# Binding a strand edge and a helix face on Mcup_0002

How do you satisfy exposed backbone groups, cover a greasy helix face and match the charges alongside them, all with one small protein? That is the problem this site on the Metallosphaera UPF0215 protein Mcup_0002 poses for a 69-residue minibinder. The structures and binding effects here are computed, so treat them as plausible estimates rather than measurements.

Target: MLISGVDDGFFPLSYKGGKGKSPLVVTLFEDLAFKDVNLGFITVDGSDAKEAFCKINWGVTTIFDGVTFAGFNYIIPDKNYIIFYGYRPNVAKVKLALDKHFHDDREEKIISILERLVRIESRWGPVYLYTDLDLTLARNLIDKYQVLSKYPEPIRYAHVIGKALGHWHARC

Starting binder: MENFSIKFGEETLKAFSEFVKKKFGSASSSSSREEKLEELVKLAEEKPELFPEFMDELMKKLKKKKKKK

This is the structural model for those sequences.
């Protein structure tokens, strides 16, 4: 079984408002084996994350580390996805930030997903999912990949790579 | 830095293997694609000060290949 994880990376605060780029990292796992990784860059607070993801993904079931990436850039997946949160987002706070800074339709898309997260118990405490998969299947996938922490390995690996890549990119 | 992506194909992993050999010696060597990818994650996690050096070397190699084509 092939599965991917998606996370962003580090960016300096000065990049907010579209002033710089941050990593987007897509991992590929076959069962528990890390098989491949692709790297891209997206605009902080931009709207290019979906396009970047589409260029570098493998078309397999994908766990996304949240719905937003590089600030309030975002990816609304088409099919075979799990949007994963290790905590319950503060939807009111997110809405206030979006109201203040963005005037396009991203707020409606992002908030709709955050309001629909389903709480699932896991060995590492509760997690919060939005998914188009059968919920029993999604729960089993999350459980399988929670090897070292609350965060599934595909997005944990993406996070590690994204953090390092972002710090490298910020030097340039 | 403009829009770009990096796919980890043979040349990228070869560059990584050469970097590791230069920094840590050749004893670790010749590992499968999966082992090289795991080493990459370990480098990023455990030795974040070296990851930028690898990226700098990789980008130099990629730029040289573009000029030759």
């Amino acid at each position: 079984m092939l599965i991917s994880g998606v996370d962003d990376g580090f960016f300096p605060l000065s990049y907010k408002g579209g002033k710089g780029k941050s990593p987007l990292v897509v991992t590929l796992f076959e069962d528990l084996a890390f098989k491949d990784v692709n790297l891209g860059f997206i605009t902080v607070d931009g709207s290019d994350a979906k396009e970047a993801f589409c260029k570098i993904n493998w078309g397999v079931t994908t766990i996304f580390d949240g719905v937003t990436f590089a600030g309030f850039n975002y990816i609304i997946p088409d099919k075979n996805y799990i949007i994963f949160y290790g905590y319950r987002p503060n939807v009111a706070k997110v809405k206030l930030a979006l109201d203040k800074h963005f005037h396009d339709d991203r707020e409606e898309k992002i908030i709709s997903i955050l309001e629909r997260l389903v709480r699932i118990e896991s060995r590492w405490g509760p997690v919060y999912l939005y998914t188009d998969l059968d919920l029993t299947l999604a729960r089993n996938l999350i459980d399988k990949y929670q090897v070292l922490s609350k965060y599934p390995e595909p997005i944990r690996y993406a996070h590690v790579i994204g953090k390092a890549l972002g710090h490298w990119h910020a030097r340039c | 830095m403009e829009n770009f992506s990096i796919k980890f194909g043979e040349e990228t992993l070869k560059a990584f293997s050469e970097f590791v050999k230069k920094k840590f010696g050749s004893a670790s060597s010749s590992s499968s694609r999966e082992e090289k990818l795991e080493e990459l994650v370990k480098l990023a996690e455990e030795k974040p000060e070296l990851f930028p050096e690898f990226m700098d070397e990789l980008m130099k190699k990629l730029k040289k290949k573009k000029k030759k084509k």

Each round mutates the template, meaning the best binder so far.

## The strand pairing

Round 1 makes Ser5Ile in the binder's short strand, where serine only grazes target Leu39, Gly40 and Ile56. The result is a predicted gain, and Ile5 joins the template. It rests against target Lys55 and Ile56, probably burying nonpolar surface that serine cannot cover. Its branched side chain also suits a strand.

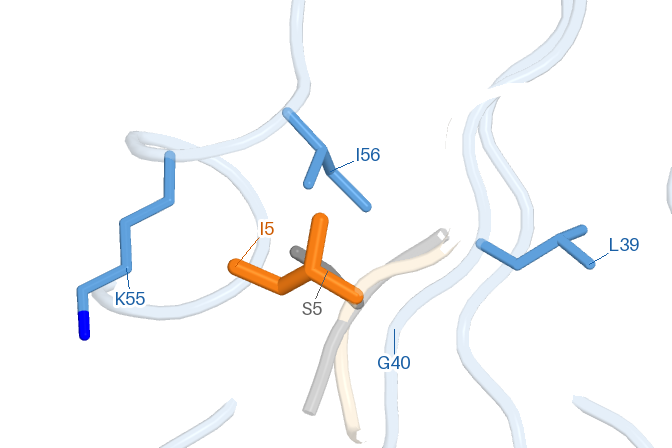
Ser5Ile near target Leu39, Gly40, Lys55 and Ile56, with the old side chain gray, the new one orange and target residues blue. Each close-up shows one of several predicted models, with close polar atoms joined by dashes; the text counts only contacts that most of the models share.

## The helices and their charged border

Round 2 combines Glu38Lys in the binder's second helix with Met55Leu in its third. Glu38 hydrogen-bonds to target Tyr157, while Met55 lies against target Leu165 and Trp168. The calculation strongly disfavors the pair. Lys38 loses the hydrogen bond, Leu55 keeps only Trp168, and binder Lys7 and Phe51 also lose contacts. Either mutation could be responsible.

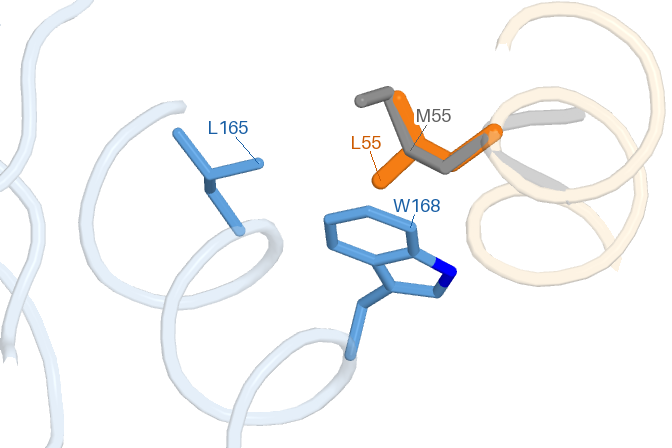
Met55Leu beside target Leu165 and Trp168.

Round 3 tries Arg33Tyr and Leu37Gln in the second helix. Arg33 forms a salt bridge with target Asp36, and Leu37 covers target Phe34 and Lys35. A large predicted loss follows. The binder cannot be placed reliably, so the new contacts are unknown, though removing both a charge pair and a hydrophobic contact is plausibly costly.

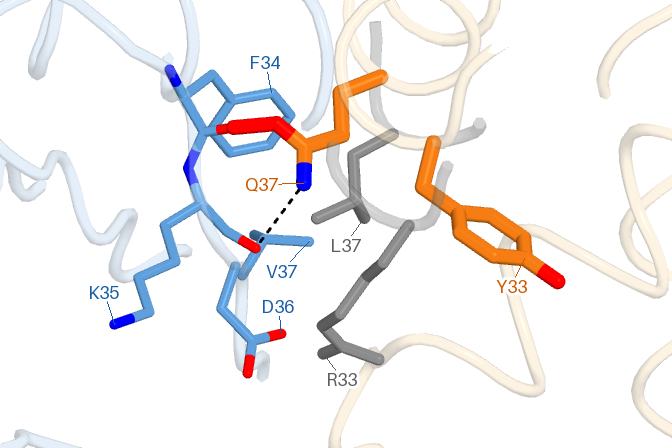
Arg33Tyr and Leu37Gln with target Phe34, Lys35, Asp36 and Val37.

In round 4, Glu34Ser replaces a second-helix residue that leans on target Lys35 and pairs with its charge. Predicted binding is essentially unchanged, and the template keeps Glu34. Serine hydrogen-bonds to the backbone of target Phe34, and binder Leu37 gains contact with target Asp36, perhaps offsetting the lost salt bridge.

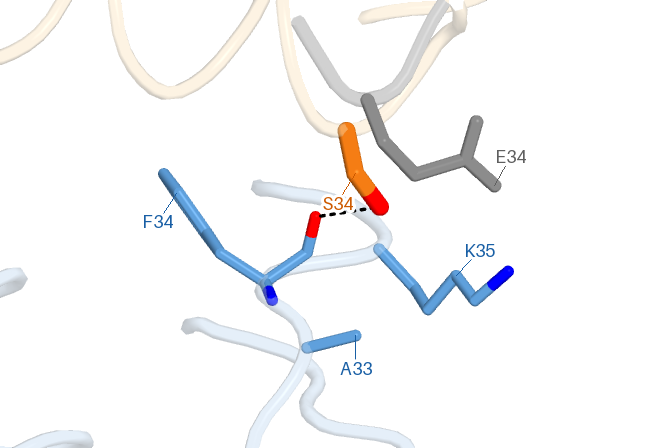
Glu34Ser beside target Ala33, Phe34 and Lys35.

Round 5 pairs Arg33Glu, opposite target Asp36, with Phe51Gln, replacing a third-helix ring that sits on target Ala164 and Leu165. This variant is predicted to bind far more weakly, and its placement is uncertain. Repulsion between the acids and loss of hydrophobic cover are both reasonable suspects.

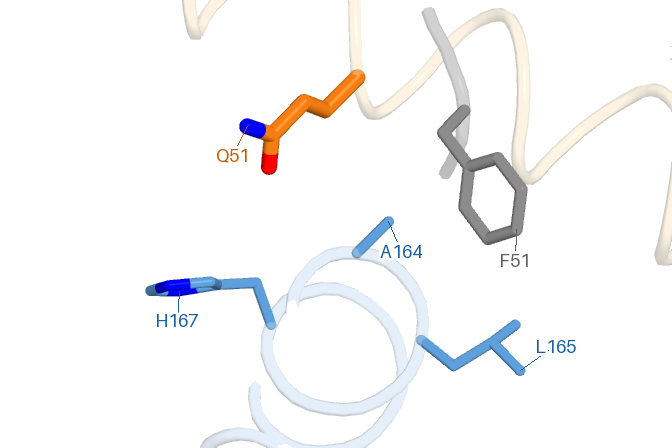
Phe51Gln with target Ala164, Leu165 and His167.

Round 6 changes only the partner of target Asp36, through Arg33Trp. The predicted effect is strongly negative. Tryptophan hydrogen-bonds to the backbone of target Lys35, but that apparently cannot replace the salt bridge.

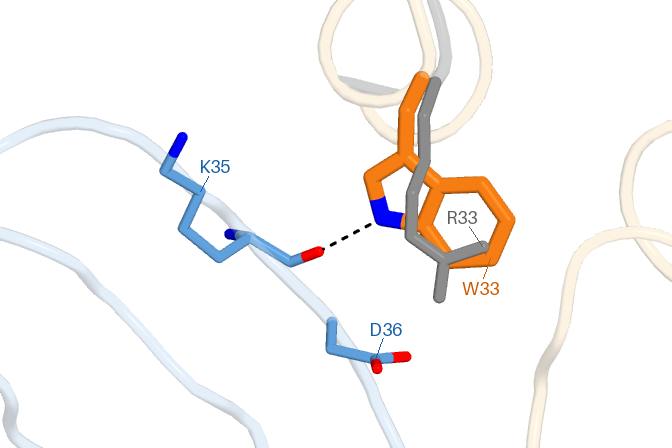
Arg33Trp beside target Lys35 and Asp36.

Round 7 brings together Glu34Asp, at the salt bridge to target Lys35, and Met55Leu, over target Leu165 and Trp168. Together they are predicted to impair binding severely. Both new residues keep those contacts, so the contacts offer no explanation. Met55Leu also appears in round 2, which casts suspicion on it without isolating it.

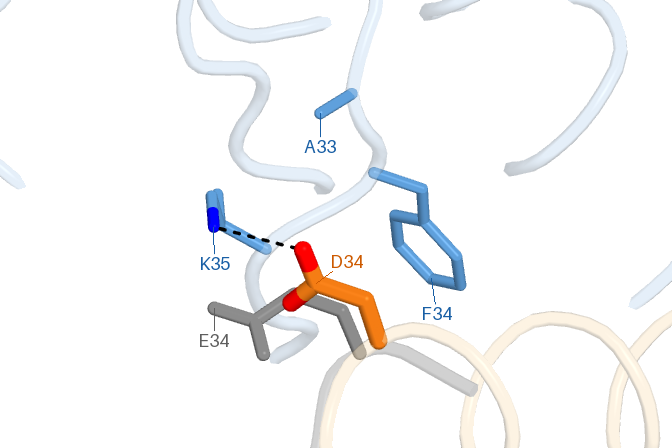
Glu34Asp with target Ala33, Phe34 and Lys35.

In round 8, Arg33Leu puts an aliphatic side chain in place of the arginine paired with target Asp36. The predicted loss is large. Leucine merely brushes target Lys35. Since tryptophan and leucine differ so much in shape, the likeliest common cause is the missing positive charge.

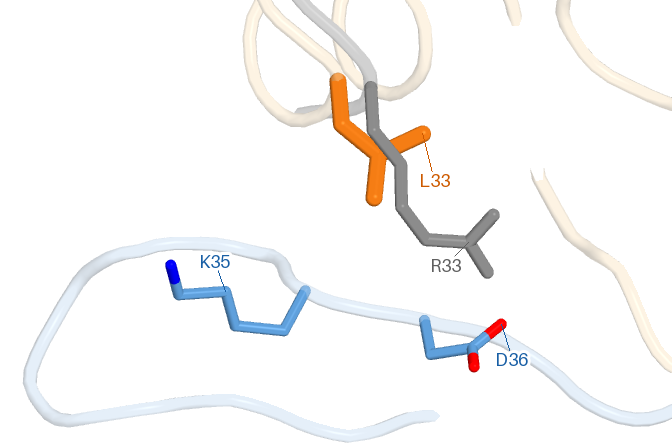
Arg33Leu beside target Lys35 and Asp36.

Round 9 makes Glu45Pro late in the second helix, where glutamate bridges to target Arg156 and touches target Val160. It is heavily disfavored by the calculation, with no dependable bound arrangement. Proline removes the charge and lacks a backbone NH, so a distorted helix may contribute. The template still carries only Ser5Ile.

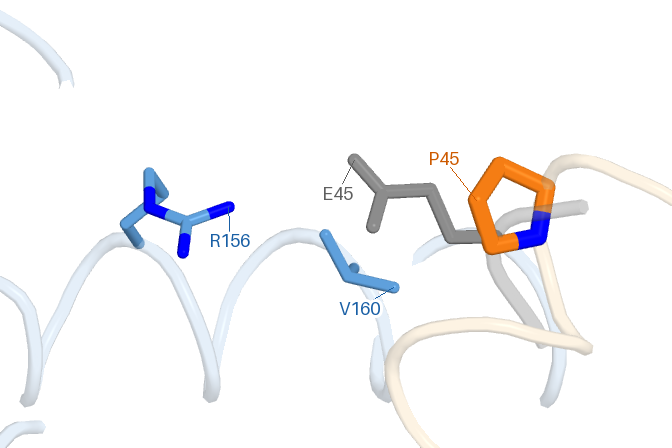
Glu45Pro with target Arg156 and Val160.

## The N-terminal loop and the third helix

Round 10 introduces Phe4Leu in the loop before the binder's strand, where the ring meets target Phe41. This is predicted to improve binding, and Leu4 enters the template. Leucine touches the same residue, so the contacts do not explain the gain. A smaller hydrophobe may simply fit more comfortably.

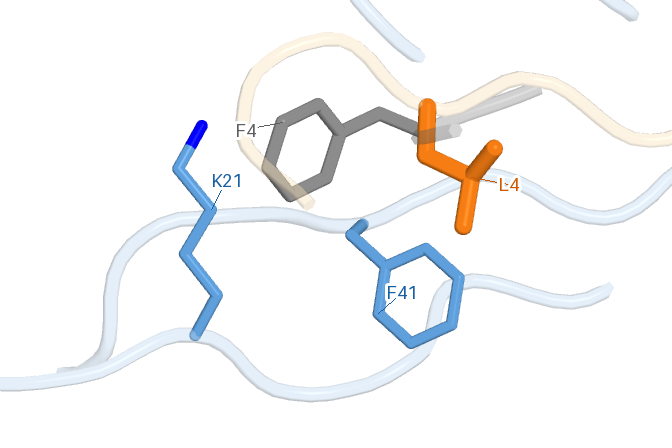
Phe4Leu near target Lys21 and Phe41.

Round 11 alters the third helix with Pro52Val and Met55Ile. Pro52 contacts target Trp168 and Arg171, and Met55 contacts target Leu165 and Trp168. The predicted effect is negative. Val52 no longer reaches Arg171, while Ile55 keeps both partners. Elsewhere, binder Leu4 gains target Trp168, but binder Phe8 loses its backbone hydrogen bond to target Val37. The pair may shift how the whole binder sits.

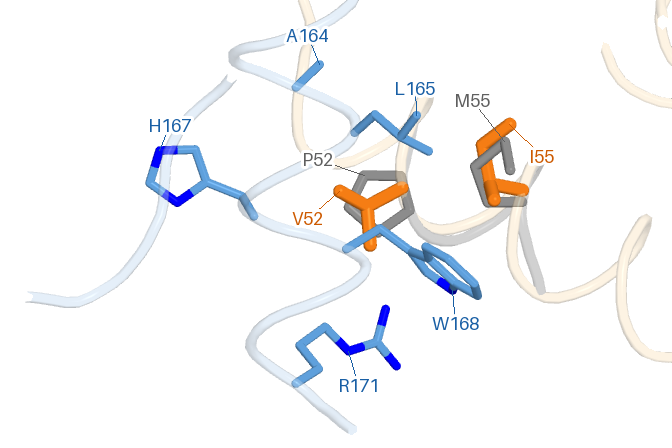
Pro52Val and Met55Ile with target Ala164, Leu165, His167, Trp168 and Arg171.

In round 12, Glu2Asp shortens a loop residue that hardly reaches target Lys21. The calculation is indifferent, so Glu2 stays. Asp2 makes a backbone hydrogen bond with Lys21, while binder Glu45 loses its salt bridge to target Arg156. These changes may cancel, or neither may matter much.

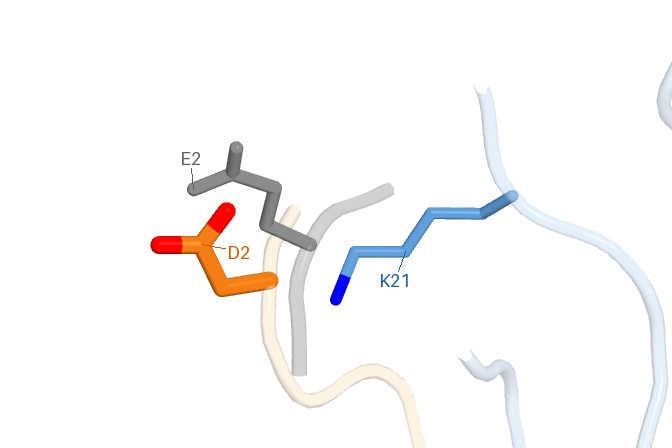
Glu2Asp beside target Lys21.

## The second helix and the strand edge

Round 13 combines Arg33Tyr and Glu45Gln. In the current template, Arg33 pairs with target Asp36 and hydrogen-bonds to the backbone of target Lys35, while Glu45 meets target Arg156 and Val160. Binding is predicted to be much weaker, and no trustworthy complex emerges. The single mutations at position 33 suggest that losing arginine could suffice, leaving the role of Gln45 unresolved.

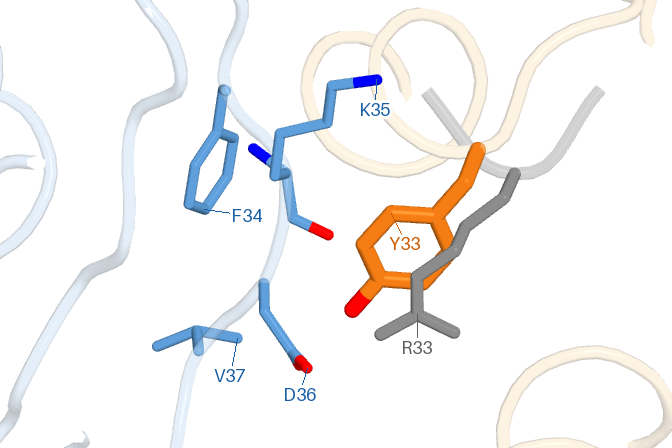
Arg33Tyr, overlaid on the template's pose, with target Phe34, Lys35, Asp36 and Val37.

Round 14 makes Phe8Met and Val41Phe. Phe8, just past the binder's strand, touches target Val37 and Leu39 and shares a backbone hydrogen bond with Val37. Val41, in the second helix, nestles among target Phe34, Tyr157, Val160 and Ile161. The calculation favors the pair, and both join the template.

Met8 preserves the old contacts. The binder's new Phe41 keeps only Tyr157 and Val160, but binder Ala44 now reaches target Ile161 and binder Leu4 reaches target Trp168. Binder Arg33 gives up its hydrogen bond to the target backbone while retaining its salt bridge. The gain may reflect broader repacking, and neither mutation can be credited alone.

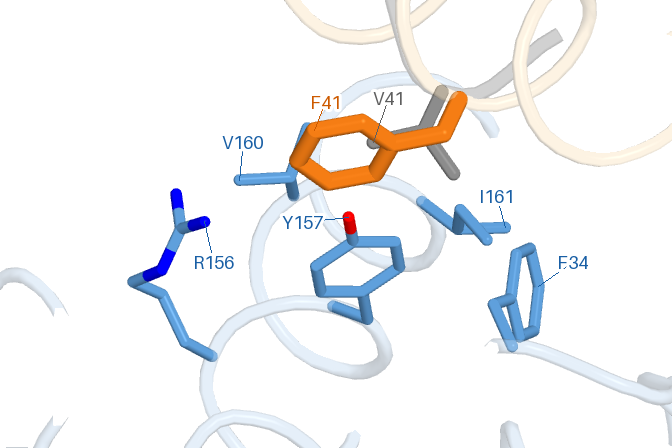
Val41Phe among target Phe34, Arg156, Tyr157, Val160 and Ile161.

Round 15 tests Ile6Leu in the strand, where isoleucine meets target Leu39 through both backbone hydrogen bonding and side-chain contact. The outcome is a predicted loss, so Ile6 stays. Leucine retains both interactions, leaving the cause unclear, although isoleucine's stronger preference for strands could matter.

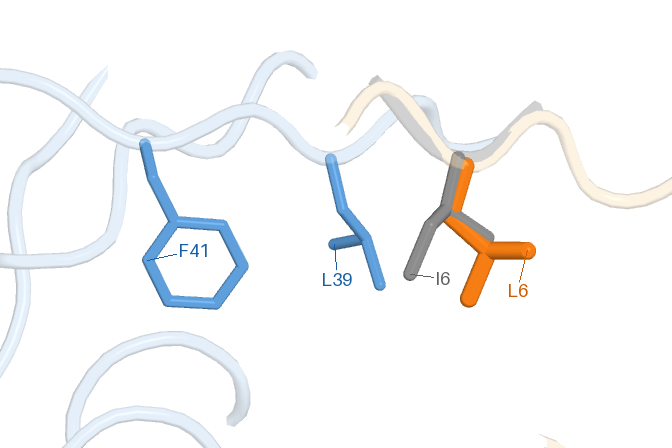
Ile6Leu beside target Leu39 and Phe41.

## The interface as a whole

The best design comes from round 14 and carries Phe4Leu, Ser5Ile, Phe8Met and Val41Phe. It is predicted to bind far more tightly than the starting binder, with a confidently modelled interface.

Final binder: MENLIIKMGEETLKAFSEFVKKKFGSASSSSSREEKLEELFKLAEEKPELFPEFMDELMKKLKKKKKKK

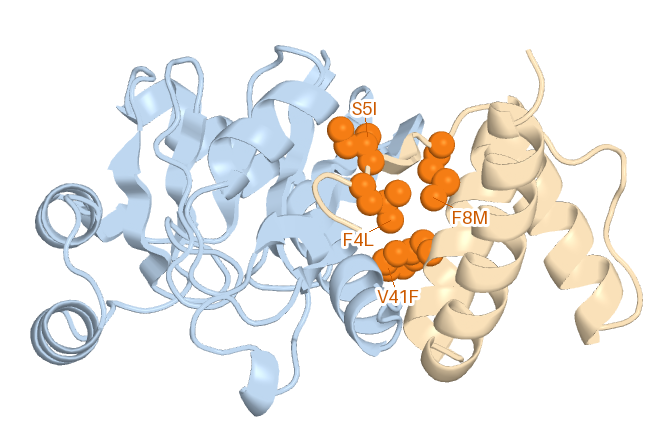
The final complex, with the target pale blue, the binder pale orange and side chains that differ from the start as orange spheres.

Along the target's strand edge, the predictions favor backbone pairing from binder positions 6 and 8, supported by hydrophobic side chains. That means isoleucine at 5 and 6, leucine at 4, and methionine at 8 when accompanied by phenylalanine at 41. The clearest preference is for arginine at binder position 33, opposite target Asp36, whereas neighboring position 34 tolerates serine.

Over the target helix, the favored design offers a nonpolar surface built from binder Phe41, Ala44, Phe51, Pro52, Met55 and Met59, with Leu37 covering target Phe34 nearby. Binder Glu38, Glu45 and Asp56 supply polar partners for target Tyr157, Arg156 and Trp168, respectively. Most of these positions are changed only in pairs or not at all, so their individual needs are less certain.

The predictions argue against replacing binder Arg33, putting proline at 45 or swapping Ile6 for leucine. More tentatively, they discourage polar residues at 37 and 51, lysine at 38 and branched replacements for Met55.